# Shaping a minibinder around a tryptophan of HRI1

A tryptophan on a helix was the landmark of this site on Protein HRI1 from Orbiliaceae, set among hydrophobic side chains and patches of both charges. The structures and binding effects described here were all computed, and none was measured.

Target sequence: MSISLRLGIAWAPDFNTSEPTDTLVLTGKTYFVDQRLFPQPTSSQSSVSWAFAGTRSSQPVPDKPGYSKCSWTHLVSSVPFSKDDEKPRDEGVLGPHPTWPDNPVFALETGCMVNPDTGVMTDYKEYWQDNDAKEGDEVVFWEYGNDETGPENRGFVGIVGEYALGVGRVDGIFWTWRAKKDQDGDWKLERSVLERDGRRRGWGLLSRAFDTVVLGTTEIDDEVVSGRGFNEEQPETKHIWIPKEAWKVPQE

Starting minibinder, 93 residues: SSSEARARRYVELLEEALELIRRLGSSKRAKFMASMIEVIIREYRNGEDPEDIVEELADRLEEAAAFVRRLARRSGDGSNDPAVRRFFERYRQ

This is the structural model for those sequences.
Amino acid sequence: MSISLRLGIAWAPDFNTSEPTDTLVLTGKTYFVDQRLFPQPTSSQSSVSWAFAGTRSSQPVPDKPGYSKCSWTHLVSSVPFSKDDEKPRDEGVLGPHPTWPDNPVFALETGCMVNPDTGVMTDYKEYWQDNDAKEGDEVVFWEYGNDETGPENRGFVGIVGEYALGVGRVDGIFWTWRAKKDQDGDWKLERSVLERDGRRRGWGLLSRAFDTVVLGTTEIDDEVVSGRGFNEEQPETKHIWIPKEAWKVPQE
Amino acid sequence: SSSEARARRYVELLEEALELIRRLGSSKRAKFMASMIEVIIREYRNGEDPEDIVEELADRLEEAAAFVRRLARRSGDGSNDPAVRRFFERYRQ
């Protein structure tokens, strides 16, 4: 279970390393949320390079100690899925970082994917700082929607330690956010993106996710839940958040 | 422009709502709401094109106003708070 920062990406054939994004990935036992933001977006450009969520699996590579083959199934994404594939899957091999091969915090991922700059399937190297969740850290993943509602009505909130990410779609309207605990232990929103059509359905999901998932309880008393207090708008249909992972990292 | 004037007005109201939330609320939810308002104001001040951000500012202002109304209700007779009354008089315009 981890909080991962991307240190760089390098594309074939030159493999010159660059990092155009502020990338944060939260990974639980089964679920992940991956958010790749442009640090300084222009007013005419989305601040999101790519944000997506779903399930991850990992298996040791036979005869290669320290190497794992990972598979990511995408269940919701800022990049629309093709009509023929509503659960895209990609794969990569994770192994030791070439500069710090003995430090398990650092990893090299290798694989092949579409280079967003060229549109061509291209071999890549991604360099990661994979910080393990600390003893006592919360690991929380909640889902809105399911396979039947599909990628246009699905969302995930992940919390690992002091970091929180949300990614989703409501009736195709994309939303994502990032929050972090400050030094006083208070959650603060750092970034928020909602598709520009002016609709507020993403806000309703954001608010309920924070009341239930991020804050652990709501300031909204039972009367708000029973029809009094903060619930001033009807919830969107299919906006029931379901816990998928909720545990604390055991002491070792 | 019209979008620029609207965006400037929404940010003024968001700043007023932020101050009310900080004064009336002490909960985790109130602190988080304040941070949401701070983010959108920062995006505006960092040079976002008014035509690109004005509708998001309006949406954030609507949420902030609903939250201020809730805080005023929970503090008993929030309608007696002069700053809350002034905020809503200006917000309705």
């Amino acid at each position: 279970m981890s909080i991962s920062l991307r240190l760089g990406i390098a594309w074939a054939p030159d493999f010159n390393t660059s990092e155009p994004t502020d990338t944060l990935v939260l990974t639980g036992k089964t679920y992940f949320v991956d958010q790749r933001l442009f640090p300084q977006p222009t007013s005419s450009q989305s601040s999101v390079s790519w944000a997506f969520a779903g399930t991850r699996s990992s298996q040791p590579v036979p005869d290669k100690p320290g190497y794992s083959k990972c598979s990511w199934t995408h269940l919701v994404s800022s990049v629309p899925f093709s009509k023929d594939d509503e659960k895209p899957r990609d794969e990569g091999v994770l192994g030791p970082h070439p500069t710090w091969p003995d430090n398990p915090v650092f990893a090299l991922e290798t694989g092949c994917m579409v280079n967003p700059d060229t549109g061509v399937m291209t071999d890549y190297k991604e360099y990661w700082q994979d910080n393990d969740a600390k003893e006592g850290d919360e690991v929380v993943f909640w889902e809105y929607g399911n396979d039947e509602t599909g990628p246009e009505n699905r969302g995930f909130v992940g919390i690992v330690g002091e970091y929180a990410l949300g990614v989703g779609r409501v009736d195709g309207i994309f939303w994502t956010w990032r929050a972090k605990k400050d030094q006083d232990g208070d959650w603060k929103l750092e970034r928020s993106v909602l598709e520009r059509d002016g609709r507020r359905r993403g806000w309703g999901l954001l608010s309920r996710a924070f009341d239930t998932v991020v804050l652990g309880t709501t300031e909204i008393d039972d009367e708000v839940v029973s029809g009094r207090g903060f619930n001033e708008e009807q919830p969107e249909t299919k906006h029931i958040w379901i816990p998928k992972e909720a545990w604390k990292v055991p002491q070792e | 422009s019209s979008s620029e004037a609207r965006a400037r007005r929404y940010v003024e109201l968001l700043e007023e709502a932020l101050e009310l939330i900080r004064r009336l609320g002490s909960s985790k939810r109130a602190k988080f709401m304040a941070s949401m308002i701070e983010v959108i104001i920062r995006e505006y001040r960092n040079g976002e094109d008014p035509e690109d951000i004005v509708e998001e500012l309006a949406d954030r202002l609507e949420e902030a106003a609903a939250f201020v109304r809730r805080l005023a209700r929970r503090s008993g007779d929030g309608s007696n708070d002069p700053a809350v009354r002034r905020f809503f008089e200006r917000y309705r315009q």

The binder met the target with its second and third helices. Each candidate was made from the parent, the best design up to that point.

## Trp203 and the target's arginine loop

The first candidate combined E62N and E63R. Both binder glutamates had formed salt bridges with the target's Arg200, and Glu63 also lay against target Trp203. The candidate ranked lower, with no reliable pose, and was dropped. Removing negative charge and adding positive charge beside an arginine probably cost attraction.

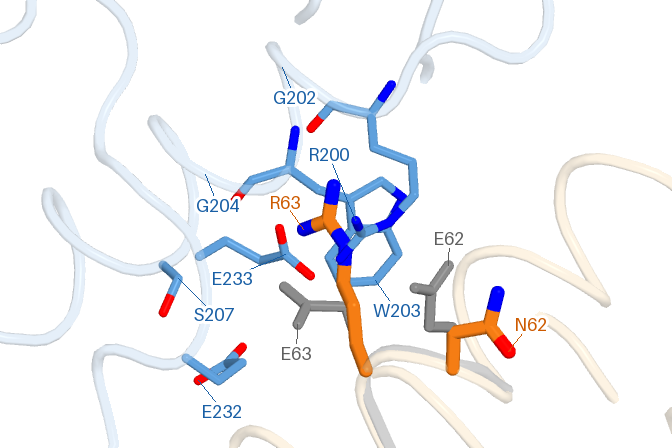
E62N and E63R on the parent's pose, with old side chains gray, new ones orange, and target residues including Arg200 and Trp203 blue. The close-ups each come from a single predicted structure, whose polar contacts are dashed; the discussion ignores those that don't recur across predictions.

Next came F32Y and D52S. The binder's Phe32 had nestled among target Trp187, Lys188, Leu189 and Phe210, while its Asp52 paired with target Arg196. Predicted binding was greatly reduced, and no dependable pose emerged. A hydroxyl in a hydrophobic pocket, the removal of a salt bridge, or both could have been responsible.

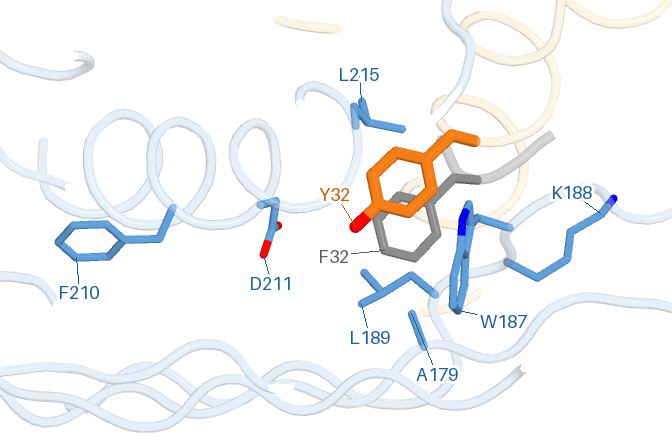
F32Y among target Trp187, Lys188, Leu189 and Phe210.

D52E and R60L changed that same aspartate and the binder's Arg60, which had hydrogen-bonded to target Ser192 and leaned on Trp203. The pair was predicted to be beneficial and became the parent. In a shifted pose, Glu52 made a backbone hydrogen bond with target Arg196, while the binder's Leu60 and Ile40 met target Trp203. Leucine plausibly suited the indole ring better than a charged side chain, though the replacements were not separated.

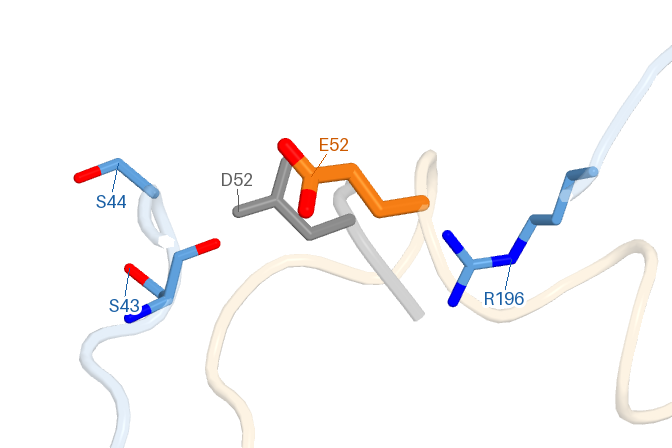
D52E beside target Ser43, Ser44 and Arg196.

On helix 2, I40L and E43R replaced an isoleucine resting on target Trp203 and a glutamate grazing target Ser192. This candidate ranked far higher, and both replacements were kept. Leu40 stayed on the tryptophan, while Arg43 only brushed target Ser44, Ser192 and Trp203. The pose shifted again, bringing the binder's Glu56 onto Trp203 and its Asp59 into a hydrogen bond with the backbone of target Gly202. The gain may have come from this reseating of helix 3.

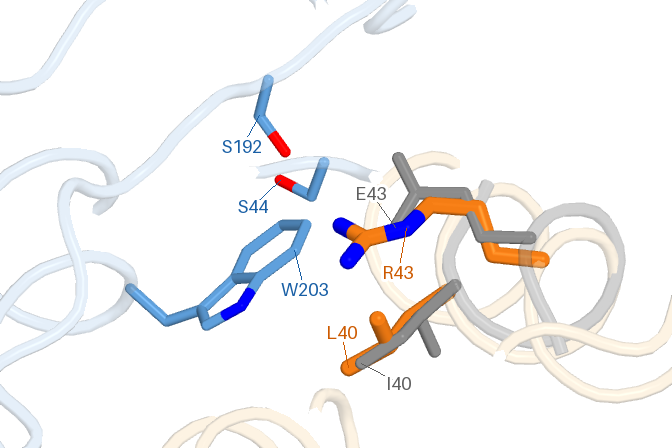
I40L and E43R with target Ser44, Ser192 and Trp203.

## The target helix at Asp211

M33R altered a binder methionine that had only skimmed target Ser207. The replacement was computed to be favorable and was carried forward. Arg33 settled against that serine and formed a salt bridge with target Asp211, suggesting that a long, positive side chain could exploit a charge that methionine could not.

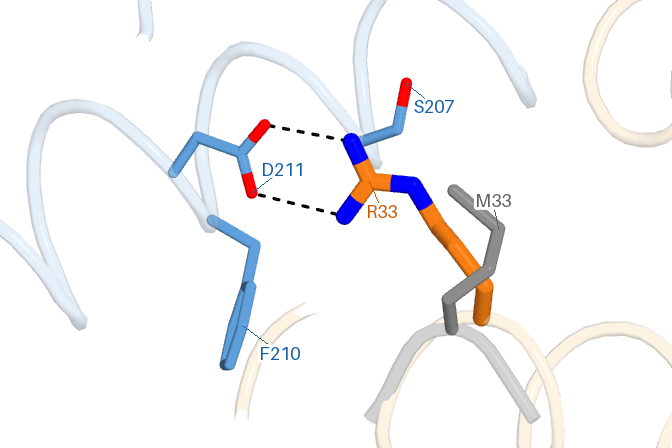
M33R near target Ser207, Phe210 and Asp211.

R33N then exchanged that arginine, with its contacts to target Ser207 and Asp211, for asparagine. Predicted binding fell sharply, so arginine stayed. Asn33 found no lasting partner, the pose moved, and the binder's Lys28 lost its bonds to target Gly185 and Asp186. The short, neutral amide presumably could not hold this end of helix 2 in place.

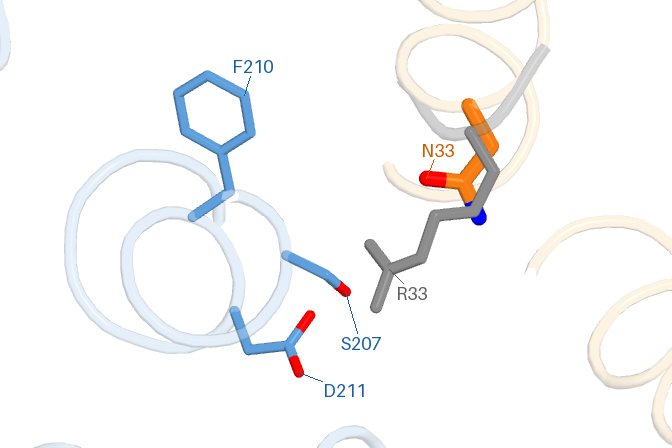
R33N with target Ser207, Phe210 and Asp211.

## The polar rim

E52Y and E55R replaced two helix 3 glutamates, the former hydrogen-bonded to target Ser44 and the latter just reaching target Arg200. The result was predicted to be neutral, and the parent was retained. Tyr52 lay against target Arg196, and Arg55 grazed target Asp197. Elsewhere one salt bridge appeared as another vanished, so gains and losses may have cancelled.

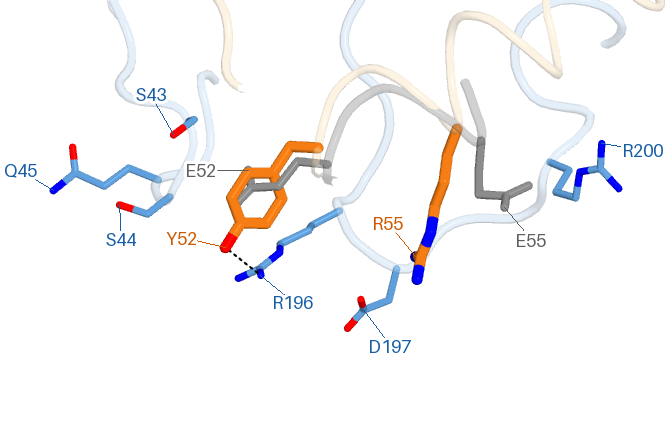
E52Y and E55R near target Ser44, Arg196, Asp197 and Arg200.

The next candidate carried S3A and E19A on helix 1, with E62D and R70E on helix 3. None of the old residues had touched the target consistently. It ranked higher, and all four replacements passed into the parent. Only Asp62 reached the target, faintly, at Arg200. With other contacts both gained and lost, the interface offered no clear explanation.

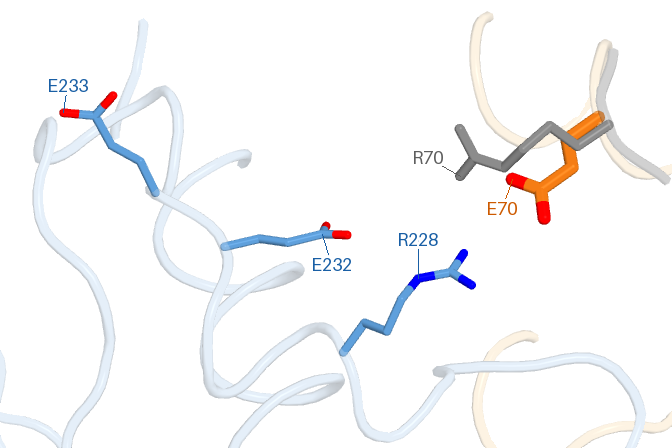
R70E with target Arg228, Glu232 and Glu233.

## The hydrophobic center

F32L came with E55Y. The binder's Phe32 had filled its pocket, now including target Leu206, and its Glu55 had paired with target Arg200. The combination was predicted to be strongly deleterious. Leu32 touched target Trp187, Phe210 and Val214 but no longer Lys188, Leu189 or Leu206, while Tyr55 merely brushed target Arg196. An underfilled pocket and a missing salt bridge were both plausible causes.

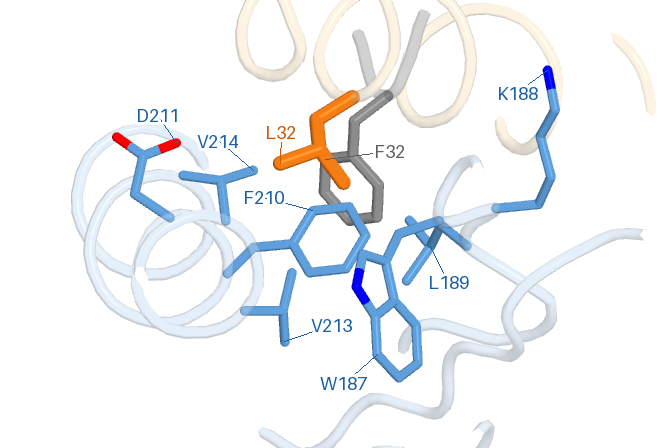
F32L among target Trp187, Leu189, Phe210 and Val214.

L40H and L60A replaced the two binder leucines lying on target Trp203. This candidate ranked far lower. Both new side chains still touched the tryptophan, but the binder's Glu56 lost contact with it, and its Asp59 lost hydrogen bonds to the target backbone. A more polar histidine and a smaller alanine probably supported the indole less well.

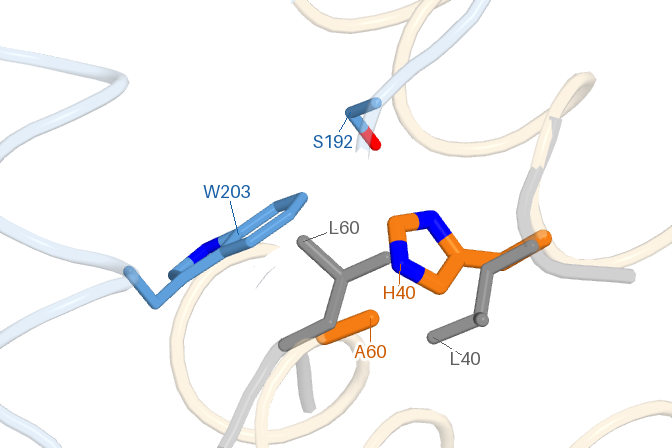
L40H and L60A beside target Ser192 and Trp203.

Another candidate combined R29Q, F32T, L60F and E63Q. In the parent, Arg29 had paired with target Asp211, Phe32 had occupied its pocket, and Leu60 and Glu63 had met target Trp203, with Glu63 also bridging to target Arg208. The set was computed to be highly unfavorable and gave no trustworthy pose. With salt bridges and hydrophobic contacts altered together, no single replacement could be blamed.

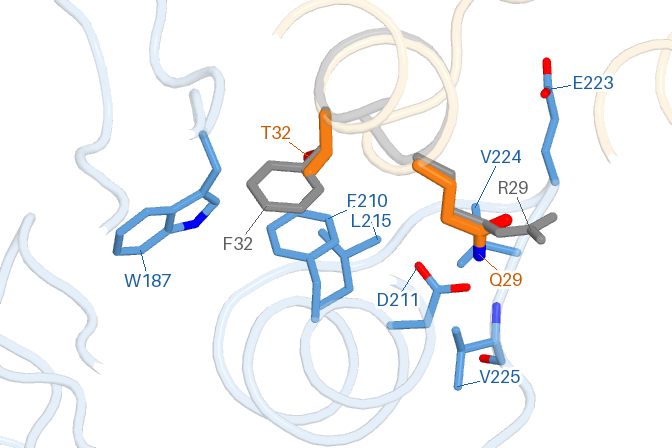
F32T and R29Q on the parent's pose, with target Trp187, Phe210, Asp211 and Leu215.

L40I restored the original isomer where the binder's Leu40 had touched target Trp203. Predicted binding was essentially unchanged, and the parent kept leucine. Ile40 made the same contact, so either shape seemed adequate. This hinted that E43R had driven the earlier joint gain, although the background had since changed.

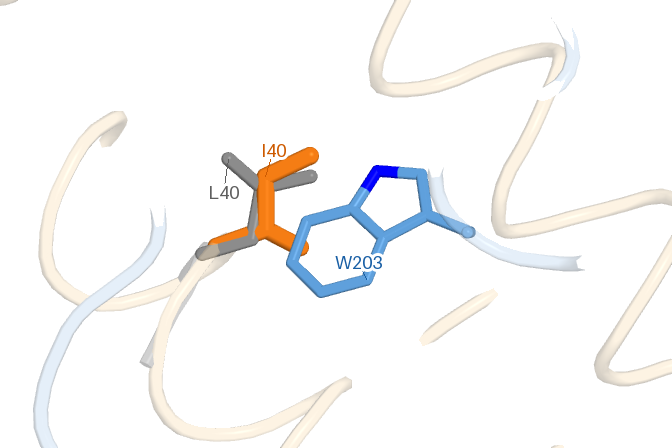
L40I next to target Trp203.

## The flanks of helix 2

R33M and E70R reverted the binder's Arg33, paired with target Asp211, and its Glu70, which had no steady partner. The candidate ranked lower. Neither restored residue held a contact, and the binder's Lys28 again let go of target Gly185 and Asp186. Losing the Arg33 salt bridge fitted the other results at that position, though position 70 may have contributed.

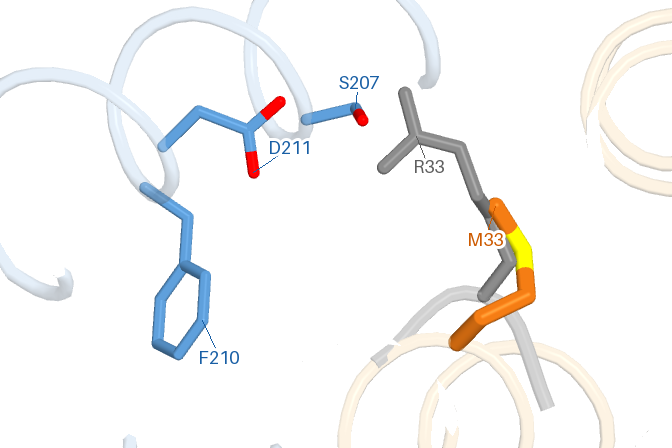
R33M beside target Ser207, Phe210 and Asp211.

K31F and L60R changed a binder lysine paired with target Asp186 and a leucine resting on target Trp203. Predicted binding was much reduced. The binder adopted a different pose, with Phe31 on target Trp142 and Arg60 close to the like-charged target Lys248. Disturbing both helices at once may have undermined the original arrangement.

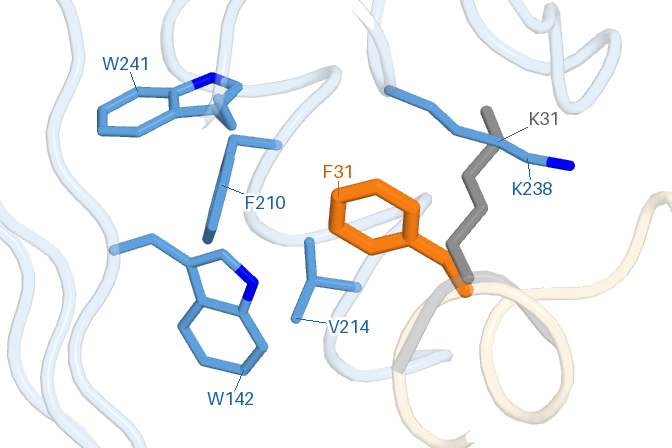
K31F with the old binder laid onto the new pose, near target Trp142, Phe210 and Trp241.

K28T was paired with V39W. The binder's Lys28 had bonded to target Gly185 and Asp186 and lain along Leu215 and Glu219, while its Val39 touched target Leu189. The pair was computed to be unfavorable. Thr28 met target Phe210, Leu215 and Asp221, and Trp39 spread along target Leu189 through Ser192 and onto Trp203. The broader contact perhaps failed to repay the lost salt bridge, or the bulky ring carried its own cost.

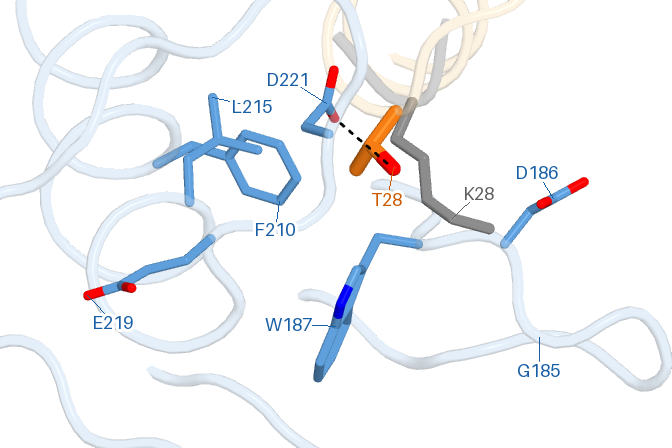
K28T with target Gly185, Asp186, Leu215 and Asp221.

R43A trimmed a binder arginine that had only grazed target Ser192. It was predicted to be deleterious. Ala43 made no stable contact, and so small a change in contacts did not explain the drop. Longer-range electrostatics might have favored a positive charge here.

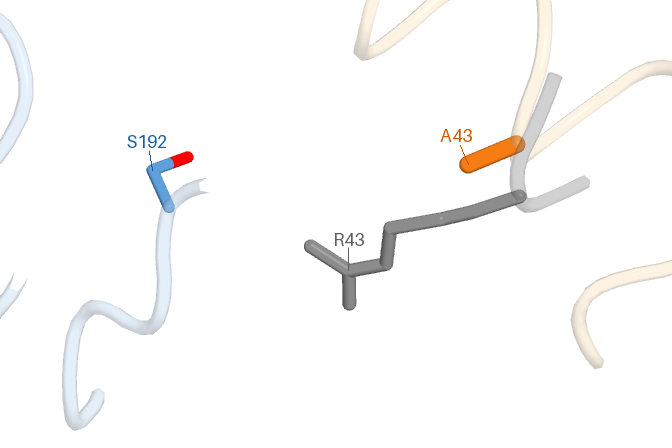
R43A near target Ser192.

## The interface as a whole

The best design carried S3A, E19A, M33R, I40L, E43R, D52E, R60L, E62D and R70E. It ranked far higher than the start, and its interface was predicted with confidence.

Final sequence: SSAEARARRYVELLEEALALIRRLGSSKRAKFRASMIEVLIRRYRNGEDPEEIVEELADLLDEAAAFVRELARRSGDGSNDPAVRRFFERYRQ

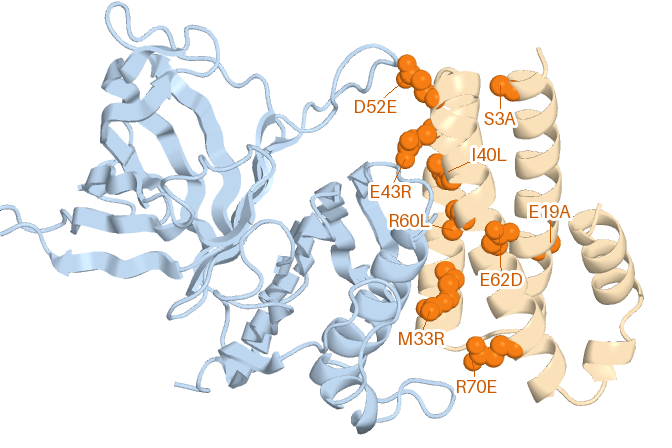
The final complex, with the target pale blue, the binder pale orange, and side chains that differ from the start as orange spheres.

The predictions favored two hydrophobic anchors. One was the binder's Phe32, in the pocket lined by target Trp187, Leu189, Leu206 and Phe210. The other was a cradle for target Trp203, built from the binder's Met36, Leu60 and either leucine or isoleucine at position 40. Candidates that gave up Phe32 or Leu60 all ranked far lower, though each also carried other replacements.

Around those anchors, the predictions favored complementary charge. On helix 2, Lys28 and Lys31 faced target Asp186, while Arg29 and Arg33 faced target Asp211. On helix 3, Glu55, Asp59 and Glu63 met the target's basic stretch from Arg200 to Arg208. Single replacements gave the clearest support to arginine at binder positions 33 and 43. The changes to avoid, as modelled, were shortening those arginines, making the anchors smaller or more polar, and trading helix 2 salt bridges for bulk.